The target was an antitoxin Xre/MbcA/ParS toxin-binding domain-containing protein from Kordiimonas sp., possibly a single domain of it: MNNSTKQTSTHASLLPPDPFRQKIVIELACTIMTKWQLKDYDQFKLTGLQNRFEFQMWKQKAFTVLTPDVYVRLTALVELNRLLKGASSSPEQTSIWLNTPNPVFDLESPLAYMLSHGLKGIQDVCKALYSDEQKYLHTTFLH

The starting design was a 78-residue minibinder: MSDEEEERIARRILIRMFERIVRLGDGFSVEEALRILAKVLSSAIISARRNGASSRVIRILKRMKEIAERLLEEYRRR

Modelled complex:
Amino acid sequence: MNNSTKQTSTHASLLPPDPFRQKIVIELACTIMTKWQLKDYDQFKLTGLQNRFEFQMWKQKAFTVLTPDVYVRLTALVELNRLLKGASSSPEQTSIWLNTPNPVFDLESPLAYMLSHGLKGIQDVCKALYSDEQKYLHTTFLH
Amino acid sequence: MSDEEEERIARRILIRMFERIVRLGDGFSVEEALRILAKVLSSAIISARRNGASSRVIRILKRMKEIAERLLEEYRRR
């Protein structure tokens, strides 16, 4: 067993010196959040960057080194997009779902839930799309 | 070092990057993937210059970006 590196993608992804991988994840996450029609402030909060100046430098590509927490959040957003593509027929429907109160999240919208719970919030929304709750979310979203 | 060798290296790395973008960005259109690829390469060129990369590395990165931009332009015309 190779030190469980197969199961700890965040550990392997964050430690290897691969500047292309980080840059790819940054651009994917930016593209995703734009397709989801998120407000600039919500994008900032989801990244976990510490302040708006840092976020603006990040968006301007003037600051491209990521802390492990930010990188893992962006990777989780990329995974969430993959799961939402499986459950949704369009970016517009995905945006609506993200902003619609949902019983799985105590009547918070999935977006509000992620904004208030940080990385764990993003991961919990991903888990809900994997589980038997996926059938419920699919029925609610696609009907 | 030859122009043919640099071209071969540029194309090989570009294909690998494109495949990674498509895999990670599952469901992105070809146009979106190419746009992301071009943006990543622009950022990589800036970083490489800041870090003192050799002229050979810079030439290869620039060639990769040129190919990606040409492909993006061709795709948009269709």

The site centred on a target helix presenting hydrophobic F20, I24, L28 and I32 alongside charged R21, K23, E27 and K35. The target's K61–F63 loop and helical R82 and K85 lay nearby. The binder met this surface mainly with its first two helices and the loop between them.

All structures were modelled and their binding effects predicted, with nothing measured. Each mutant was compared with its parent, the best design up to that point.

## Mutant 1: L61Q

L61Q was predicted to bind much more weakly. L61, on the binder's third helix, had packed against target F20, and the mutant could not be placed reliably. Polar glutamine probably suited that aromatic neighbour poorly, though it may also have disturbed the binder's own packing.

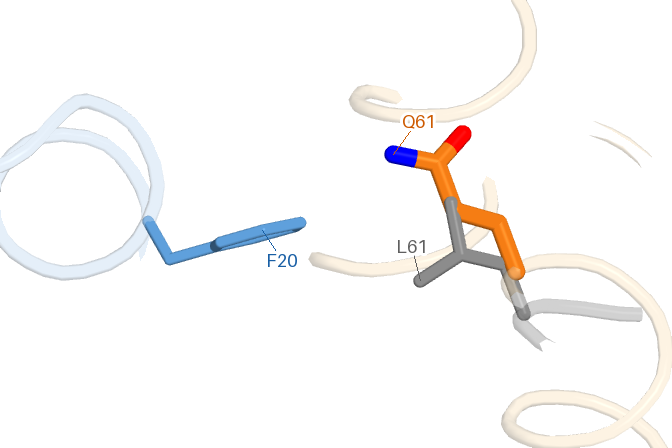
L61Q near target F20, with the old side chain gray, the new one orange and target residues blue, as in all close-ups. Only one of the repeated predictions is pictured each time, with dashes for its possible hydrogen bonds; the text goes by what most predictions agree on, which may be fewer bonds.

## Mutant 2: S42E

S42E left predicted affinity essentially unchanged. Neither serine nor glutamate at this second-helix position touched the target consistently, so the added charge apparently had no partner. The parent was retained.

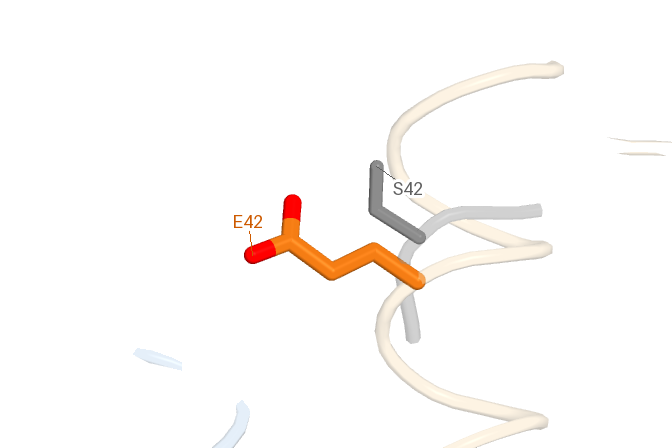
S42E, with no target residue close enough to draw.

## Mutant 3: I21W

With I21W, predicted affinity decreased sharply. The binder's first-helix isoleucine had rested on target I24, whereas tryptophan gave no trustworthy pose. Its large, rigid ring probably crowded a close aliphatic fit.

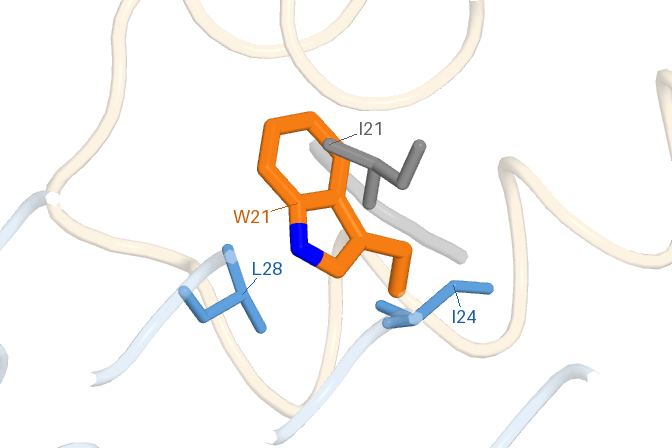
I21W beside target I24 and L28.

## Mutant 4: F28A

The predicted effect of F28A was strongly negative. From the binder's loop, F28 had covered target L28, T31 and I32. The mutant's placement was uncertain, but a methyl group could hardly replace the ring across that largely nonpolar patch.

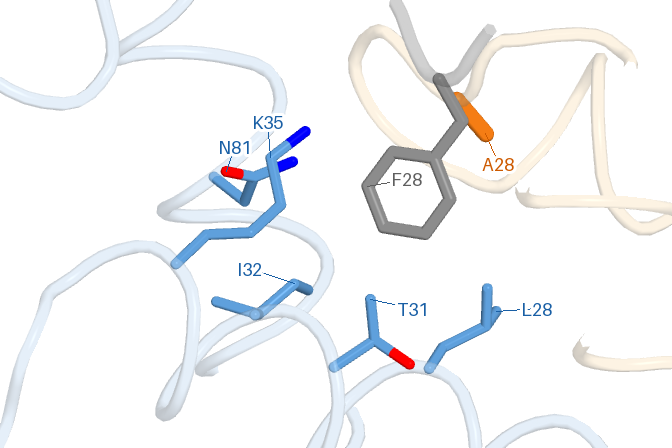
F28A laid onto the parent's pose, with target L28, T31, I32, K35 and N81.

## Mutant 5: L24R

L24R was predicted to bind far more weakly. Binder L24, on the first helix, had packed on target L28, and no dependable pose emerged with arginine. The likely cost was a positive charge on a hydrophobic surface, close to target R21.

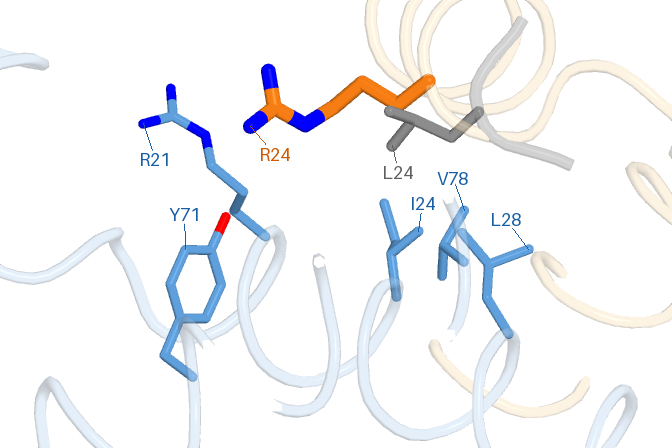
L24R among target R21, I24, L28, Y71 and V78.

## Mutant 6: L24V and V40E

Together, L24V and V40E greatly decreased predicted affinity and left the pose unresolved. Valine shortened the binder's reach toward target L28. Glutamate replaced a second-helix valine that had lain against target K23, I24 and E27, plausibly burying one acid beside another. Either change could have been responsible.

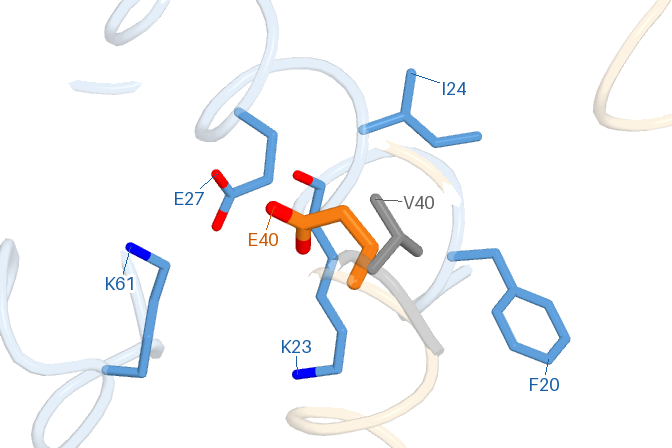
V40E laid onto the parent's pose, with target F20, K23, I24, E27 and K61.

## Mutant 7: I21Y

For I21Y, the predicted effect was negative. No reliable pose showed what became of the contact with target I24. The loss was milder than with tryptophan, consistent with a smaller ring that was still awkward here.

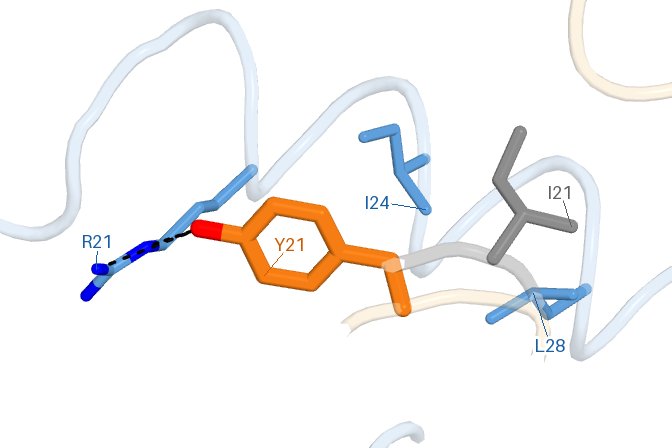
I21Y near target R21, I24 and L28.

## Mutant 8: M17L and A44V

The mutant carrying M17L and A44V was predicted to bind more weakly. Binder M17 and A44 had approached target F20 from the first and second helices, with A44 also touching target K23. Adding branched side chains on both sides may have crowded F20, but the pose was uncertain and neither change was isolated.

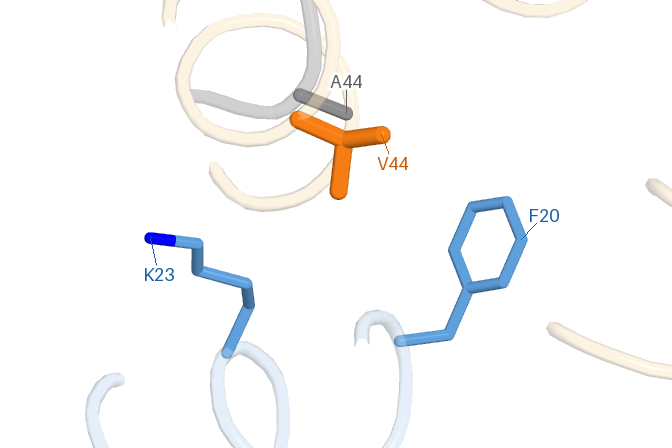
A44V beside target F20 and K23.

## Mutant 9: K39F and A44L

Combining K39F with A44L had a large negative predicted effect, without a credible pose. On the binder's second helix, an aromatic ring replaced the lysine that had packed on target E27, and leucine added bulk against target F20 and K23. One or both may have held the helix off the surface.

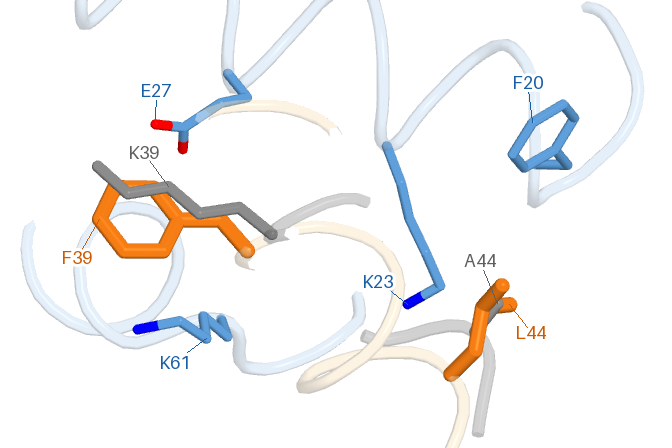
K39F and A44L with target F20, K23, E27 and K61.

## Mutant 10: D26Y and G27Q

Predicted affinity fell steeply with D26Y and G27Q. In the binder's loop, D26 had packed on target R82 and G27 had grazed target K85. The new arrangement was unclear. The loop may have needed glycine's backbone freedom, although tyrosine's bulk could also have been the problem.

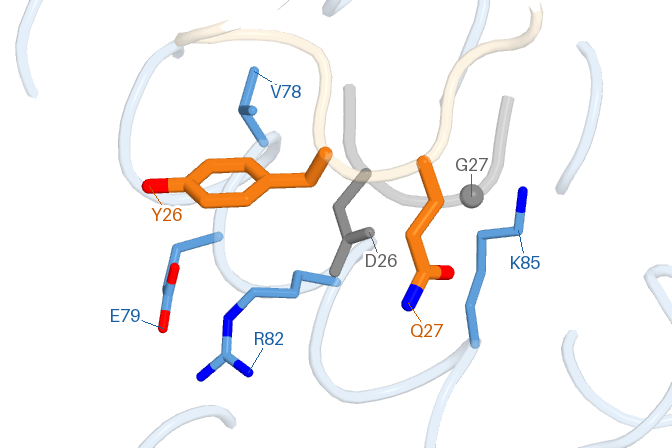
D26Y and G27Q near target V78, E79, R82 and K85.

## Mutant 11: E32G

E32G was predicted to bind much more weakly, and its position on the target was uncertain. Binder E32 had formed a salt bridge with target K35. Glycine could not make that pairing and may also have loosened the second helix.

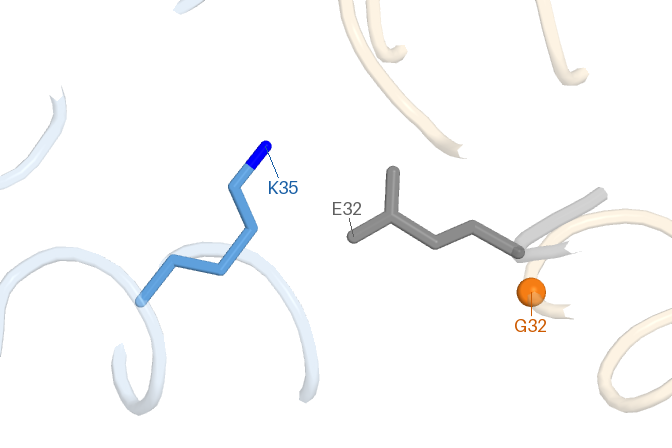
E32G opposite target K35.

## Mutant 12: I21L and L24V

With I21L and L24V, predicted affinity decreased greatly. These first-helix residues had packed on target I24 and L28, respectively, and the mutant gave no convincing pose. Both stayed hydrophobic, so shape probably mattered. L24V had now appeared in two unfavourable pairs, though never alone.

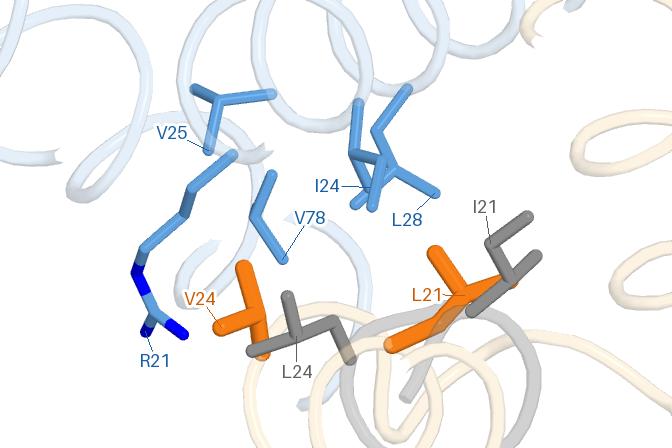
I21L and L24V with target R21, I24, V25, L28 and V78.

## Mutant 13: S47D

S47D was predicted to bind more tightly. Serine on the binder's second helix had hydrogen-bonded to target K23, and aspartate made a salt bridge instead. Adding charge complementarity to an existing contact probably explained the gain. This mutant became the parent.

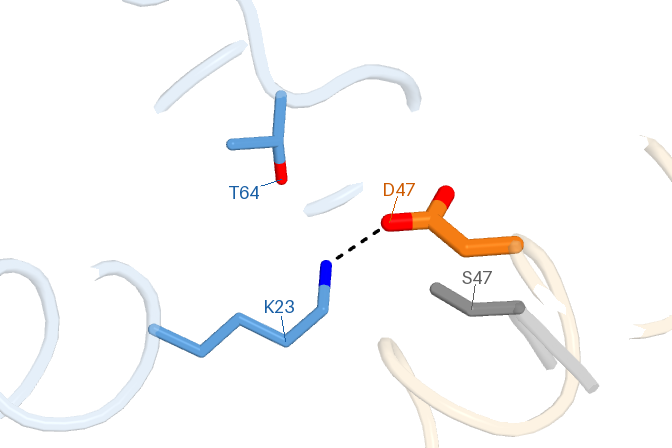
S47D with target K23 and T64.

## Mutant 14: K39G and A44V

The predicted effect of K39G with A44V was positive, and both were carried forward. Binder G39 only brushed target E27 and K61, giving up lysine's packing on E27, while V44 kept alanine's contacts with target F20 and K23.

The interface also shifted. Binder L24 moved from target L28 to R21 and I24, and the backbone of binder G27 gained a hydrogen bond to target K85. Binder R20 lost its packing on target I24, and binder L61 left target F20. Removing the lysine may have let the helix settle differently. Since A44V had also featured in mutant 8, its value seemed to depend on its surroundings.

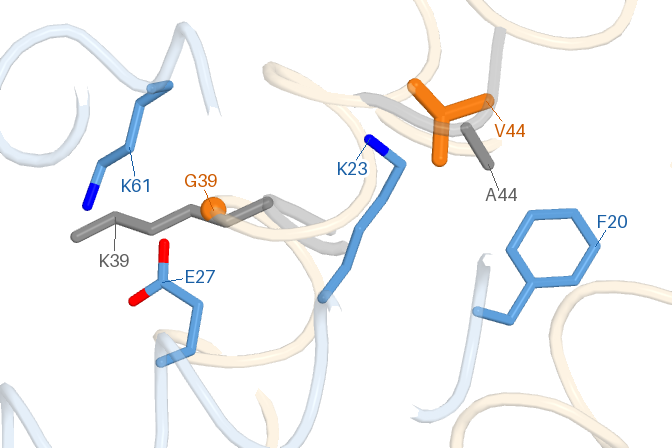
K39G and A44V with target F20, K23, E27 and K61.

## Mutant 15: R20L and I36V

R20L and I36V increased predicted affinity, giving a new parent. Binder position 20, on the first helix, traded a salt bridge with target D18 for packing on target F20 and I24. On the second helix, V36 touched target E27 and L28 as isoleucine had. Elsewhere, binder E32 lost packing on target K35 but still paired with its charge, and binder R23 came near the like-charged target R21. Better hydrophobic coverage plausibly outweighed these costs, though the two changes were not separated.

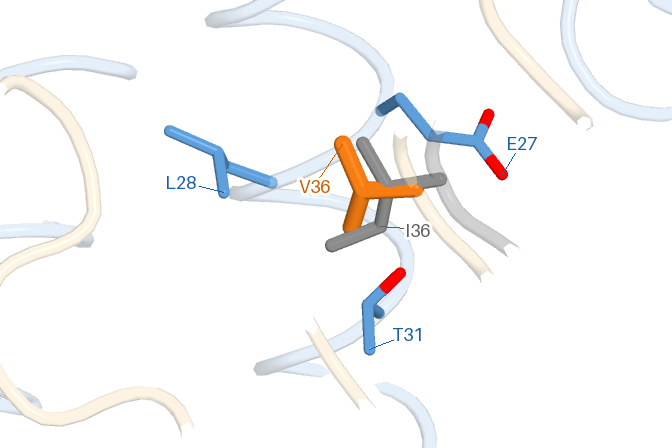
I36V near target E27, L28 and T31.

## Mutant 16: M17K and S43F

M17K with S43F was predicted to bind far more weakly. Binder K17 still packed on target F20 and gained a salt bridge with target D18. Binder F43 spread over target K23, I26, K61, F63 and T64, but forfeited serine's hydrogen bonds to K23 and the K61 backbone. Binder E32 also lost a salt bridge with target K85, and binder V36 left target E27. The ring may have displaced the helix, although a cost from the lysine could not be excluded.

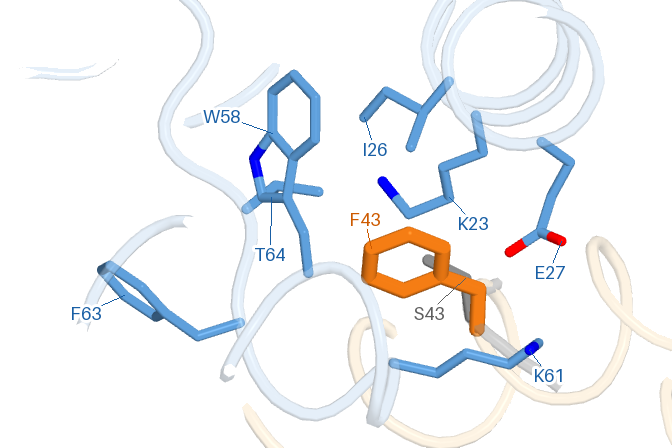
S43F, with the old binder laid onto the new pose, among target K23, I26, E27, W58, K61, F63 and T64.

## Mutant 17: M17G and D26R

M17G and D26R made no appreciable difference to predicted affinity, so the parent stayed. Binder G17 scarcely reached target F20, and binder R26 packed on target R82 as aspartate had. The contacts did not explain why lost packing and a reversed charge mattered so little.

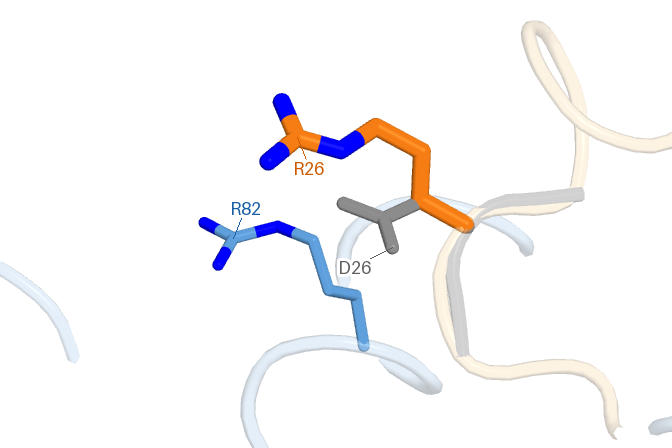
D26R beside target R82.

## What the predictions favored

The best design was mutant 15, carrying R20L, I36V, K39G, A44V and S47D: MSDEEEERIARRILIRMFELIVRLGDGFSVEEALRVLAGVLSSVIIDARRNGASSRVIRILKRMKEIAERLLEEYRRR

It had a confidently modelled interface and was predicted to bind much more tightly than the starting design.

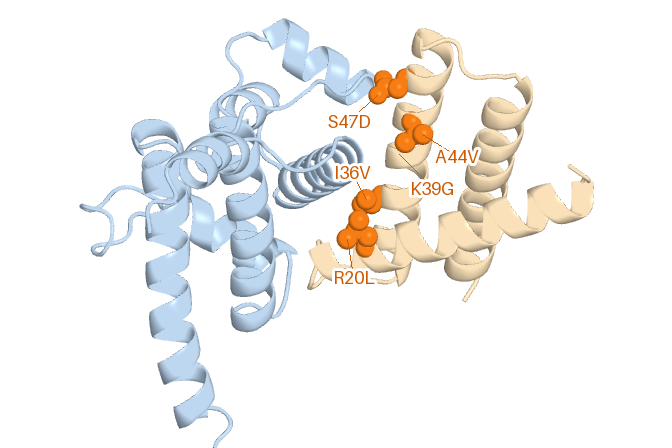
The final complex, target pale blue and binder pale orange, with side chains that differ from the start as orange spheres.

The predictions favored closely fitted aliphatic side chains over target F20 and I24, supplied by binder L20, I21, L24 and V40, and the ring of binder F28 over target L28, T31 and I32. Around this core they favored acids facing lysines: binder D47 against target K23, and binder E32 against target K35 and K85. Small residues accompanied the best fit, with binder S43 hydrogen-bonding to target K23 and the K61 backbone, and binder G27 to target K85. Binder V36, G39 and V44 were supported only as parts of paired changes.

The clearest things to avoid on the binder were aromatics at 21, arginine at 24, glutamine at 61, and stripping the side chains from 28 or 32. Paired changes also cautioned against valine at 24, an acid at 40, and bulk at 27, 39, 43 or 44. Overall, the models preferred a snug hydrophobic centre with complementary polar groups at its rim.